# Editing a Nanobody Against a DUF7661 Domain

The target is a DUF7661 domain-containing protein from Oxalobacteraceae. The binder is a nanobody, a single antibody domain that reaches its target mainly through three loops: CDR1, CDR2 and CDR3. All structures and binding outcomes here are computed predictions; nothing was measured.

Target sequence: MPAIKFNVFGRLVQVVHTAEGWRSYYPGADGKRRPASFIIPDFIEEDELVQYLGDLFHESASPGNPEVLRLD

Starting design: QVQLVESGGGVVQPGRSLRLSCAASGSVFQIIIYGWYRQAPGKQRELVASIRILSGKTNYADSVKGRFTISRDNSKNTMYLQMNSLKPEDTAVYYCYAAAAIRSSGGGPVSYTYWGQGTQVTVSS

Backbone model:
């Protein structure tokens, strides 16, 4: 499945739906993504990911980066 | 680390009510979402209800809508499941579940899922 990409209060995050649930990654400077250290419960639907990531990262919000955005 | 402890299970007659509690404890954590799962003998474990802690948004399995209510008390790090109009098919071990963030000094949030040990609910026919 293709990765779903987000800008989470200024941090880039990729999420992939697999047979084992959601897998999360941070893109690396070398062009390779690395596993992120957070968990998205498998019952979270794709259209809920923005809100879930906003809840999880809520303390990273700042005036310069005030929101979670889904990217294409 | 986060530890989850359930309470409130028991044996009741059909049509009666029970209230389950799940207390979370540990050092330096933020609960993101609570859930109640249940598992009846010979069946797969299923999500019964969930609640997002910051928004308060809830979700329920179709089989319990209108009968069960999940809620939380953030000051006590405790969630509840009010189970009304209980039926024999609600008989199961009920587990509390949490996704919790544990901060790391090196960057973004670290999170894990945690499970309680389960509490038996038996609705006698």
């Amino acid at each position: 499945m293709p990765a779903i990409k987000f800008n989470v209060f200024g941090r880039l995050v990729q999420v992939v739906h697999t047979a084992e649930g959601w897998r999360s990654y941070y893109p690396g400077a070398d062009g390779k993504r690395r596993p992120a250290s957070f968990i998205i419960p498998d019952f979270i639907e794709e259209d809920e990911l923005v809100q879930y990531l906003g809840d999880l990262f809520h303390e990273s919000a700042s005036p310069g980066n005030p929101e979670v955005l889904r990217l294409d | 680390q986060v530890q989850l402890v359930e309470s409130g299970g028991g044996v009741v007659q059909p049509g009666r009510s029970l209230r389950l509690s799940c207390a979370a404890s540990g050092s330096v954590f933020q609960i993101i979402i609570y859930g109640w799962y249940r598992q009846a003998p010979g069946k797969q474990r299923e999500l019964v209800a969930s609640i997002r802690i910051l928004s308060g948004k809830t979700n329920y399995a179709d089989s319990v809508k209108g009968r069960f209510t999940i809620s939380r008390d953030n000051s006590k790090n405790t969630m509840y499941l009010q189970m009304n109009s209980l039926k024999p098919e609600d008989t199961a071990v009920y587990y509390c579940y949490a996704a919790a963030a544990i901060r790391s000094s090196g960057g973004g949030p670290v999170s894990y899922t945690y499970w309680g040990q389960g509490t038996q609910v038996t609705v006698s026919s």

Residues are numbered sequentially along each chain, not by an antibody scheme.

In the starting model, the target's F43 sits among the binder's I33, Y37, L47, S50 and Y97. CDR1's I32 rests on the target's Y52 and L56, and L54 in CDR2 lies against D55 and H58. R52 and K57 form salt bridges with the target's E48, and R103 pairs with its E59. Farther along CDR3, P109 covers the target's L56 and F57, while S111 hydrogen-bonds with S37 and I39.

Each variant below changes the working design, meaning the best one so far. Try guessing each answer before reading it.

## I32V + S104Y

Q: In CDR1, I32 touches the target's Y52 and L56. In CDR3, S104 has no lasting contact with the target. What if they become valine and tyrosine?

A: Predicted binding is stronger, so both replacements join the working design. V32 keeps its predecessor's contacts and adds the target's D55. Y104 lies against E59 and hydrogen-bonds to S60. A likely reason is that tyrosine brings an aromatic ring and a hydroxyl to a spot where serine was too short to reach, though the pair was tested together.

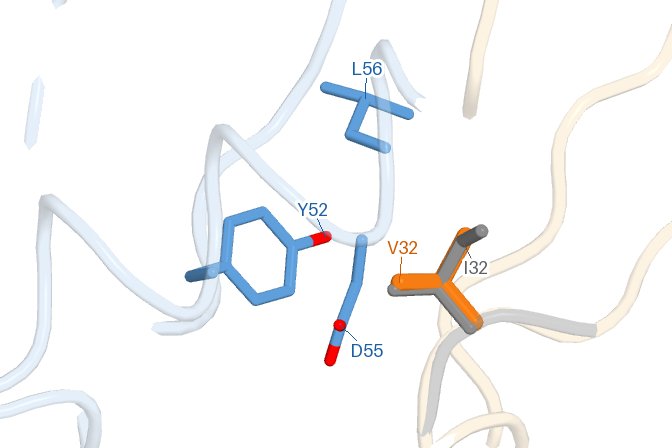
I32V in close-up, with the old side chain in gray, the new one in orange and the target's Y52, D55 and L56 in blue. These views use one predicted model apiece and draw its polar contacts as dashes; the text follows the consensus of the predictions, so the two can differ.

## L54F + K57Y

Q: Both residues sit in CDR2. L54 lies against the target's D55 and H58, and K57 now makes only slight contact with E48. Do two aromatic rings serve better?

A: By the model, this variant is less likely to bind, and the working design stays as it was. F54 touches the same two residues and Y57 still only grazes E48. Nearby, R52 regains its salt bridge with E48, while Y104 gives up S60 for the backbone of L56. These contacts don't explain the drop.

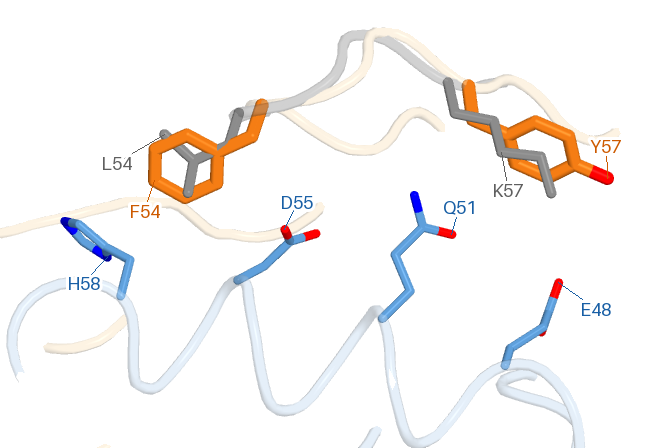
L54F and K57Y beside the target's E48, Q51, D55 and H58.

## Y104A + S111T

Q: Y104 touches the target's E59 and S60. S111, also in CDR3, packs against F38 and hydrogen-bonds with the backbones of S37 and I39. What if they become alanine and threonine?

A: Predicted affinity is far lower, and neither replacement is kept. T111 holds all of its predecessor's contacts and adds L56, but A104 has no stable contact. V32 also loses Y52 and L56. The small alanine probably cannot replace what tyrosine's ring and hydroxyl supplied.

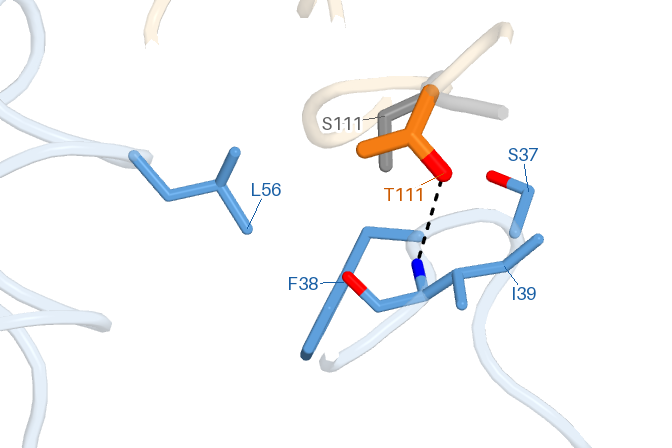
S111T beside the target's S37, F38, I39 and L56.

## Y104T + S111Y

Q: The same CDR3 positions, with the same starting contacts, now receive threonine and tyrosine. Does a large ring at 111 help?

A: The variant is predicted to bind much more weakly, so the working design is unchanged. The model cannot place this binder reliably, which leaves no new contacts to interpret. Tyrosine is much bulkier than serine and may not fit at 111, but the loss of Y104 could matter just as much.

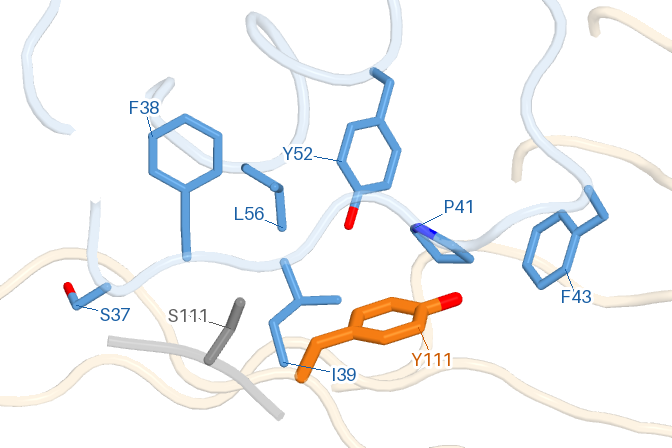
S111Y, with the target's S37, F38, I39, P41, F43, Y52 and L56 drawn.

## S50E + Y112F

Q: S50 in CDR2 rests on the target's F43, and Y112 in CDR3 lightly touches I39. What do glutamate and phenylalanine do here?

A: Predicted binding is far weaker, and both replacements are dropped. Again the model gives no dependable placement, so the contacts can't be compared. One plausible factor is the glutamate, which would put a negative charge beside an aromatic, greasy residue.

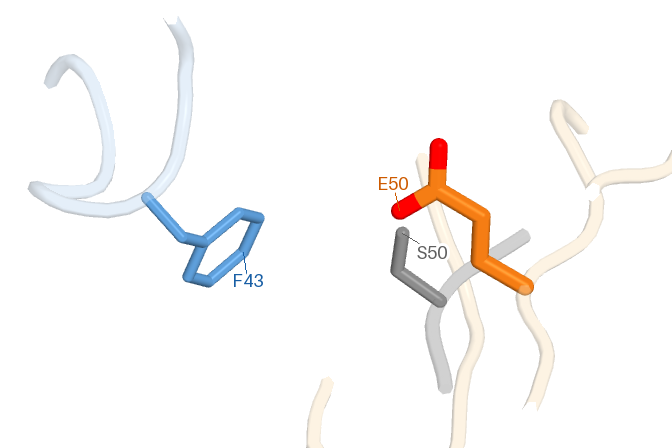
S50E beside the target's F43.

## S50E + S111Q

Q: S50E returns, this time with glutamine in place of S111, the CDR3 residue bonded to the target's S37 and I39 and packed on F38. Does the new partner change the result?

A: No: by the model this variant is far less likely to bind, and the working design stands. The binder settles in a different pose, where neither E50 nor Q111 keeps a stable contact. S50E is common to both failed pairs, which makes its charge a reasonable suspect, but it was never tested alone.

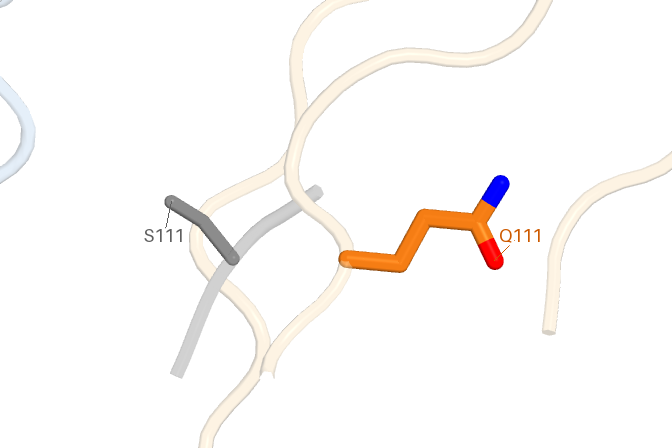
S111Q, with the old binder laid onto the new pose and no target residues drawn.

## Q30R + Y112K

Q: Q30 in CDR1 hydrogen-bonds to the target's H58 and to the backbone of D55. Y112 makes light contact with I39. What if both become positively charged?

A: The variant is predicted to bind more tightly, and R30 and K112 enter the working design. R30's side chain now bonds to the backbones of both D55 and L56, while K112 still only brushes I39. I33 also gains contact with Y52. Arginine's positive charge probably suits an area containing the acidic D55 and E59.

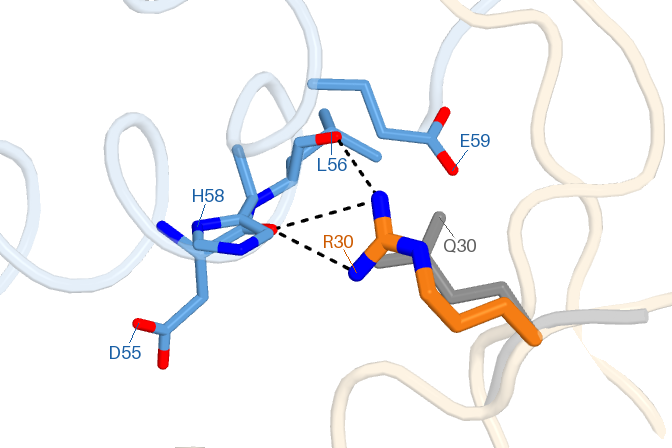
Q30R beside the target's D55, L56, H58 and E59.

## S50L + Y97D

Q: S50 rests on the target's F43, and Y97 in CDR3 covers both P41 and F43. How do leucine and aspartate compare?

A: Predicted affinity falls sharply, and the working design is kept. L50 still meets F43, but D97 loses P41. Elsewhere, I33 loses Y52 and R52 loses a salt bridge with D55. A small, charged aspartate is probably a poor substitute for an aromatic ring against P41 and F43, although S50L may contribute too.

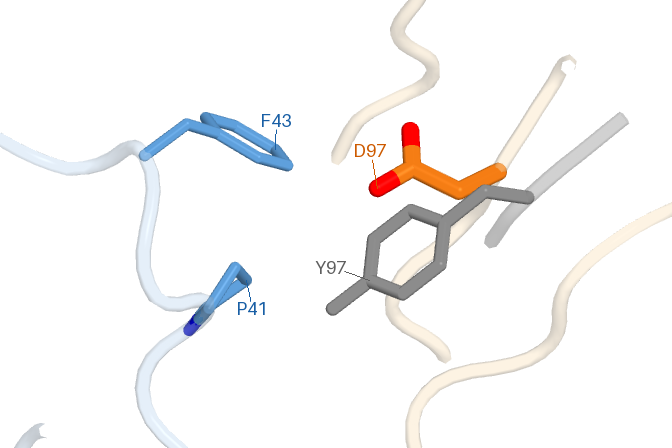
Y97D beside the target's P41 and F43.

## R30F + Y104R

Q: R30 bonds to the backbones of the target's D55 and L56, and Y104 touches E59 and S60. What if the arginine becomes phenylalanine and the tyrosine becomes arginine?

A: Predicted binding is weaker, so neither change is carried forward. F30 packs against L56 and H58 but makes no hydrogen bonds. R104 forms a salt bridge with E59 and loses S60. The likely cost is in polar contacts: one new salt bridge seems not to repay the hydrogen bonds given up.

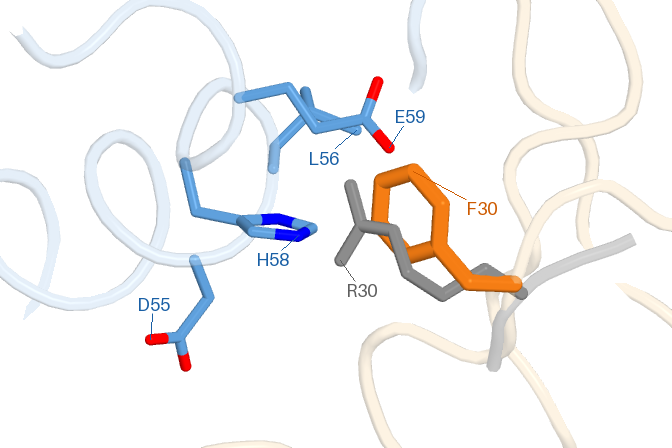
R30F beside the target's D55, L56, H58 and E59.

## V32I + P109I

Q: V32 touches the target's Y52, D55 and L56, while P109 in CDR3 covers L56 and F57. Can isoleucine serve at both positions?

A: The variant is predicted to bind far more weakly, and V32 and P109 remain. Both isoleucines keep the old side-chain contacts, and the backbone at 109 even gains a hydrogen bond to S37. However, Y104 loses S60, G106 loses R11 and V110 loses S37. Those losses suggest that CDR3 as a whole sits less well.

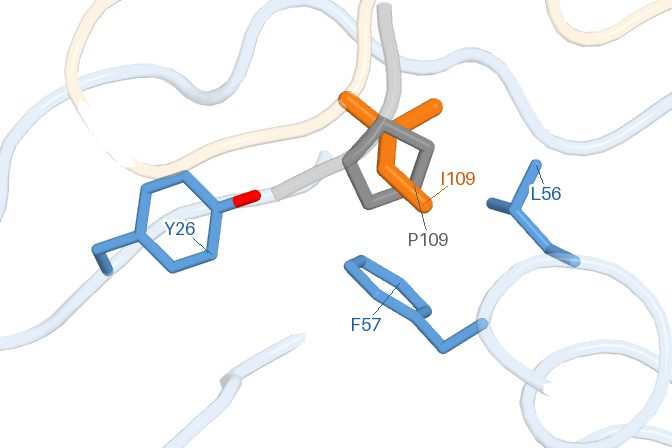
P109I beside the target's Y26, L56 and F57.

## L54W + Y104G

Q: L54 lies against the target's D55 and H58, and Y104 against E59 and S60. What follows from a larger side chain at 54 and none at 104?

A: By the model, binding is much less likely, and the working design does not change. W54 moves to Q51 and Y52, and G104 has no lasting contact. R52 trades its salt bridge with D55 for one with E48, and G106 loses R11. Glycine has no side chain to replace tyrosine's contacts, which probably accounts for part of the loss.

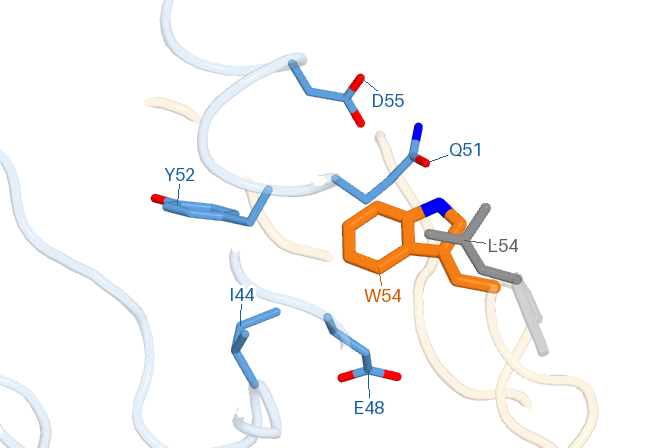
L54W, with the old binder laid onto the new pose and the target's I44, E48, Q51, Y52 and D55 drawn.

## A99V + G107S

Q: In CDR3, A99 touches the target's P41, and the backbone of G107 hydrogen-bonds to R11. Do slightly larger residues improve on them?

A: Predicted affinity is lower, and both replacements are left out. V99 still meets P41, while the backbone at 107 now bonds to Y26 instead of R11. R52 again switches its salt bridge from D55 to E48. Contacts are exchanged more than lost, so they offer no clear explanation.

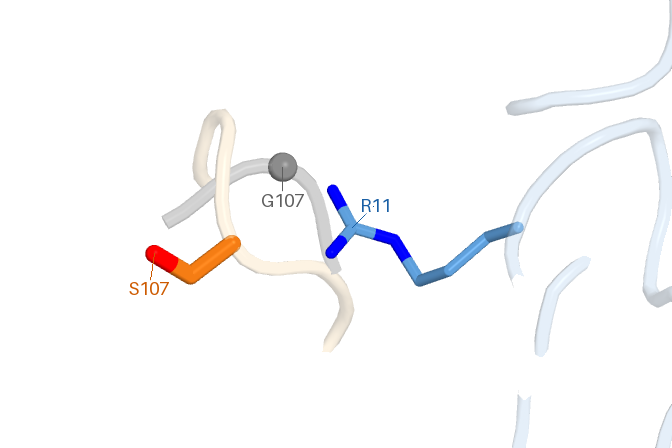
G107S beside the target's R11.

## R30Y + L54A

Q: R30 bonds to the backbones of the target's D55 and L56, and L54 packs against D55 and H58. What if they become tyrosine and alanine?

A: This variant is predicted to bind more weakly, leaving the working design in place. Y30 keeps the bond to L56's backbone and packs on L56 and E59, but loses the bond to D55. A54 has only slight contact with D55 and none with H58. Alanine is probably too small to cover the surface that leucine did.

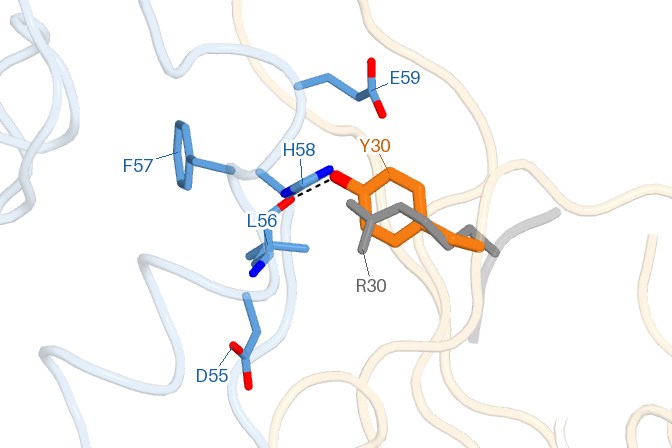
R30Y beside the target's D55, L56, F57, H58 and E59.

## Y104F + P109A

Q: Y104 packs on the target's E59 and hydrogen-bonds to S60, and P109 covers L56 and F57. What if 104 keeps its ring but loses the hydroxyl, while 109 shrinks to alanine?

A: Predicted binding is much weaker, and neither replacement is adopted. F104 has no stable contact, and A109 keeps F57 but loses L56. G106 also loses R11. Phenylalanine cannot make tyrosine's hydrogen bond, a likely part of the problem, though the smaller A109 may share the blame.

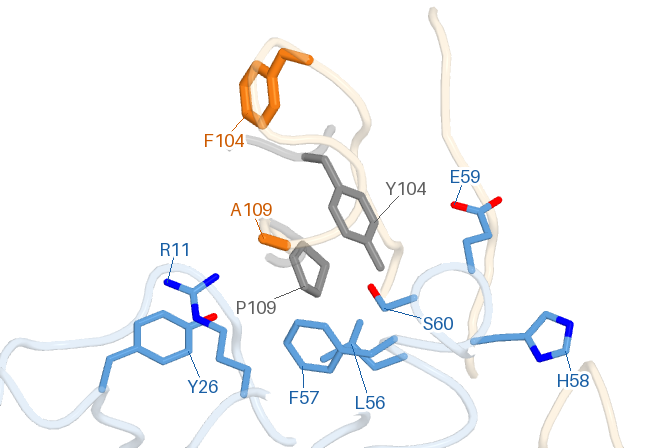
Y104F and P109A, with the target's R11, Y26, L56, F57, H58, E59 and S60 drawn.

## R52L + A101I

Q: R52 in CDR2 packs on the target's Q51 and forms a salt bridge with D55. A101 in CDR3 barely meets L56. Is it worth giving up the charge for two greasy side chains?

A: Yes, by the model: predicted affinity is higher, and L52 and I101 join the working design. L52 spreads over Q51, Y52 and D55, and I101 packs on L56. F29 now reaches E59, and Y104 adds a bond to F57's backbone. The gain probably comes from greasy contact with Y52 and L56, though the two changes were not separated.

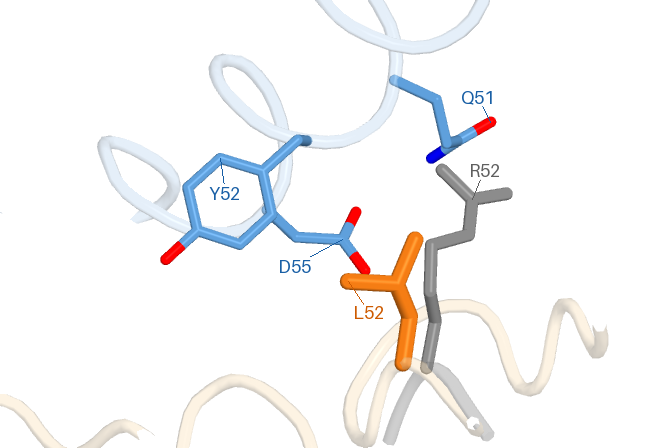
R52L beside the target's Q51, Y52 and D55.

## V32T + P109L

Q: V32 packs on the target's Y52 and L56, and P109 on L56 and F57. What do threonine and leucine do in their place?

A: The variant is predicted to bind far more weakly, so V32 and P109 stay. T32 hardly contacts Y52 or L56, whereas L109 keeps both old contacts and adds F38. F29 loses E59, and Y104 loses F57's backbone. Threonine is more polar than valine, so it probably suits the greasy side of this helix less well.

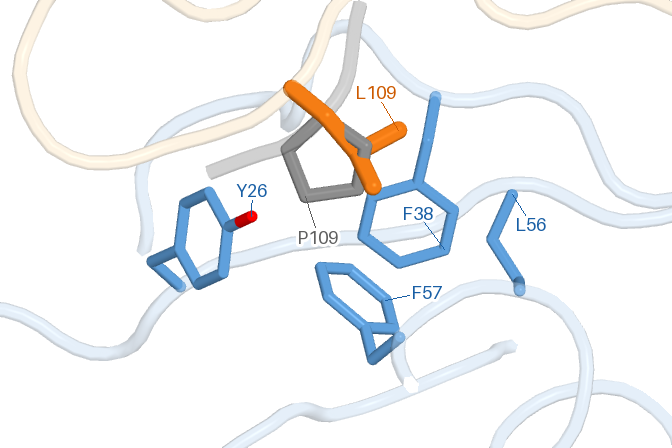
P109L beside the target's Y26, F38, L56 and F57.

## The best design

The best design is the working design after R52L + A101I. It carries I32V, S104Y, Q30R, Y112K, R52L and A101I, and its predicted binding is far stronger than the starting design's.

Final design: QVQLVESGGGVVQPGRSLRLSCAASGSVFRIVIYGWYRQAPGKQRELVASILILSGKTNYADSVKGRFTISRDNSKNTMYLQMNSLKPEDTAVYYCYAAAIIRYSGGGPVSKTYWGQGTQVTVSS

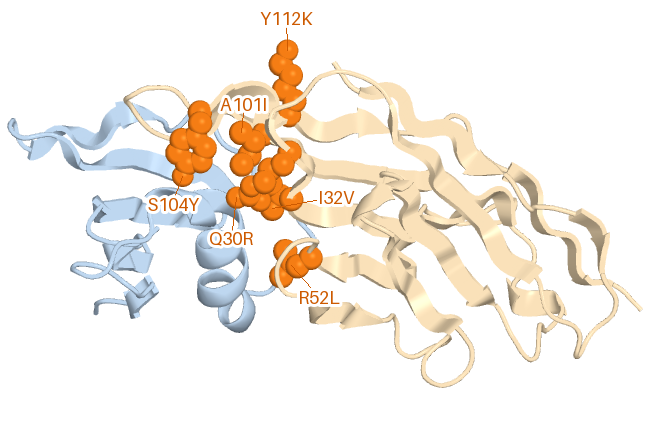
The whole final complex, with the target in pale blue, the binder in pale orange and the side chains that differ from the start as orange spheres.

## What this target wants from a binder

The predictions favor a greasy center with polar contacts around it. The target's F43 and P41 are covered by I33, Y37, L47, S50 and Y97. At 50 they favor a small, uncharged residue: both pairs with glutamate and the one with leucine did far worse. Y97D also failed, but only alongside S50L.

Along the target's helix, V32, L52, L54 and I101 meet Y52, D55 and L56. Medium-sized greasy side chains look best here. At 54, phenylalanine, tryptophan and alanine all came in worse pairs, and threonine at 32 did no better.

At the helix's far end, R30 is favored over glutamine, phenylalanine and tyrosine. Y104 belongs to the best design, and every pair that replaced it was predicted to be weaker, including the one with phenylalanine. An aromatic ring with a hydroxyl therefore looks like the best choice.

In CDR3, the predictions favor keeping P109 and S111. Isoleucine, alanine and leucine at 109, and threonine, tyrosine and glutamine at 111, all appeared in much weaker variants, even where contacts survived. Since each had a partner, the blame remains shared. The broader caution is that extra contacts alone do not promise stronger predicted binding.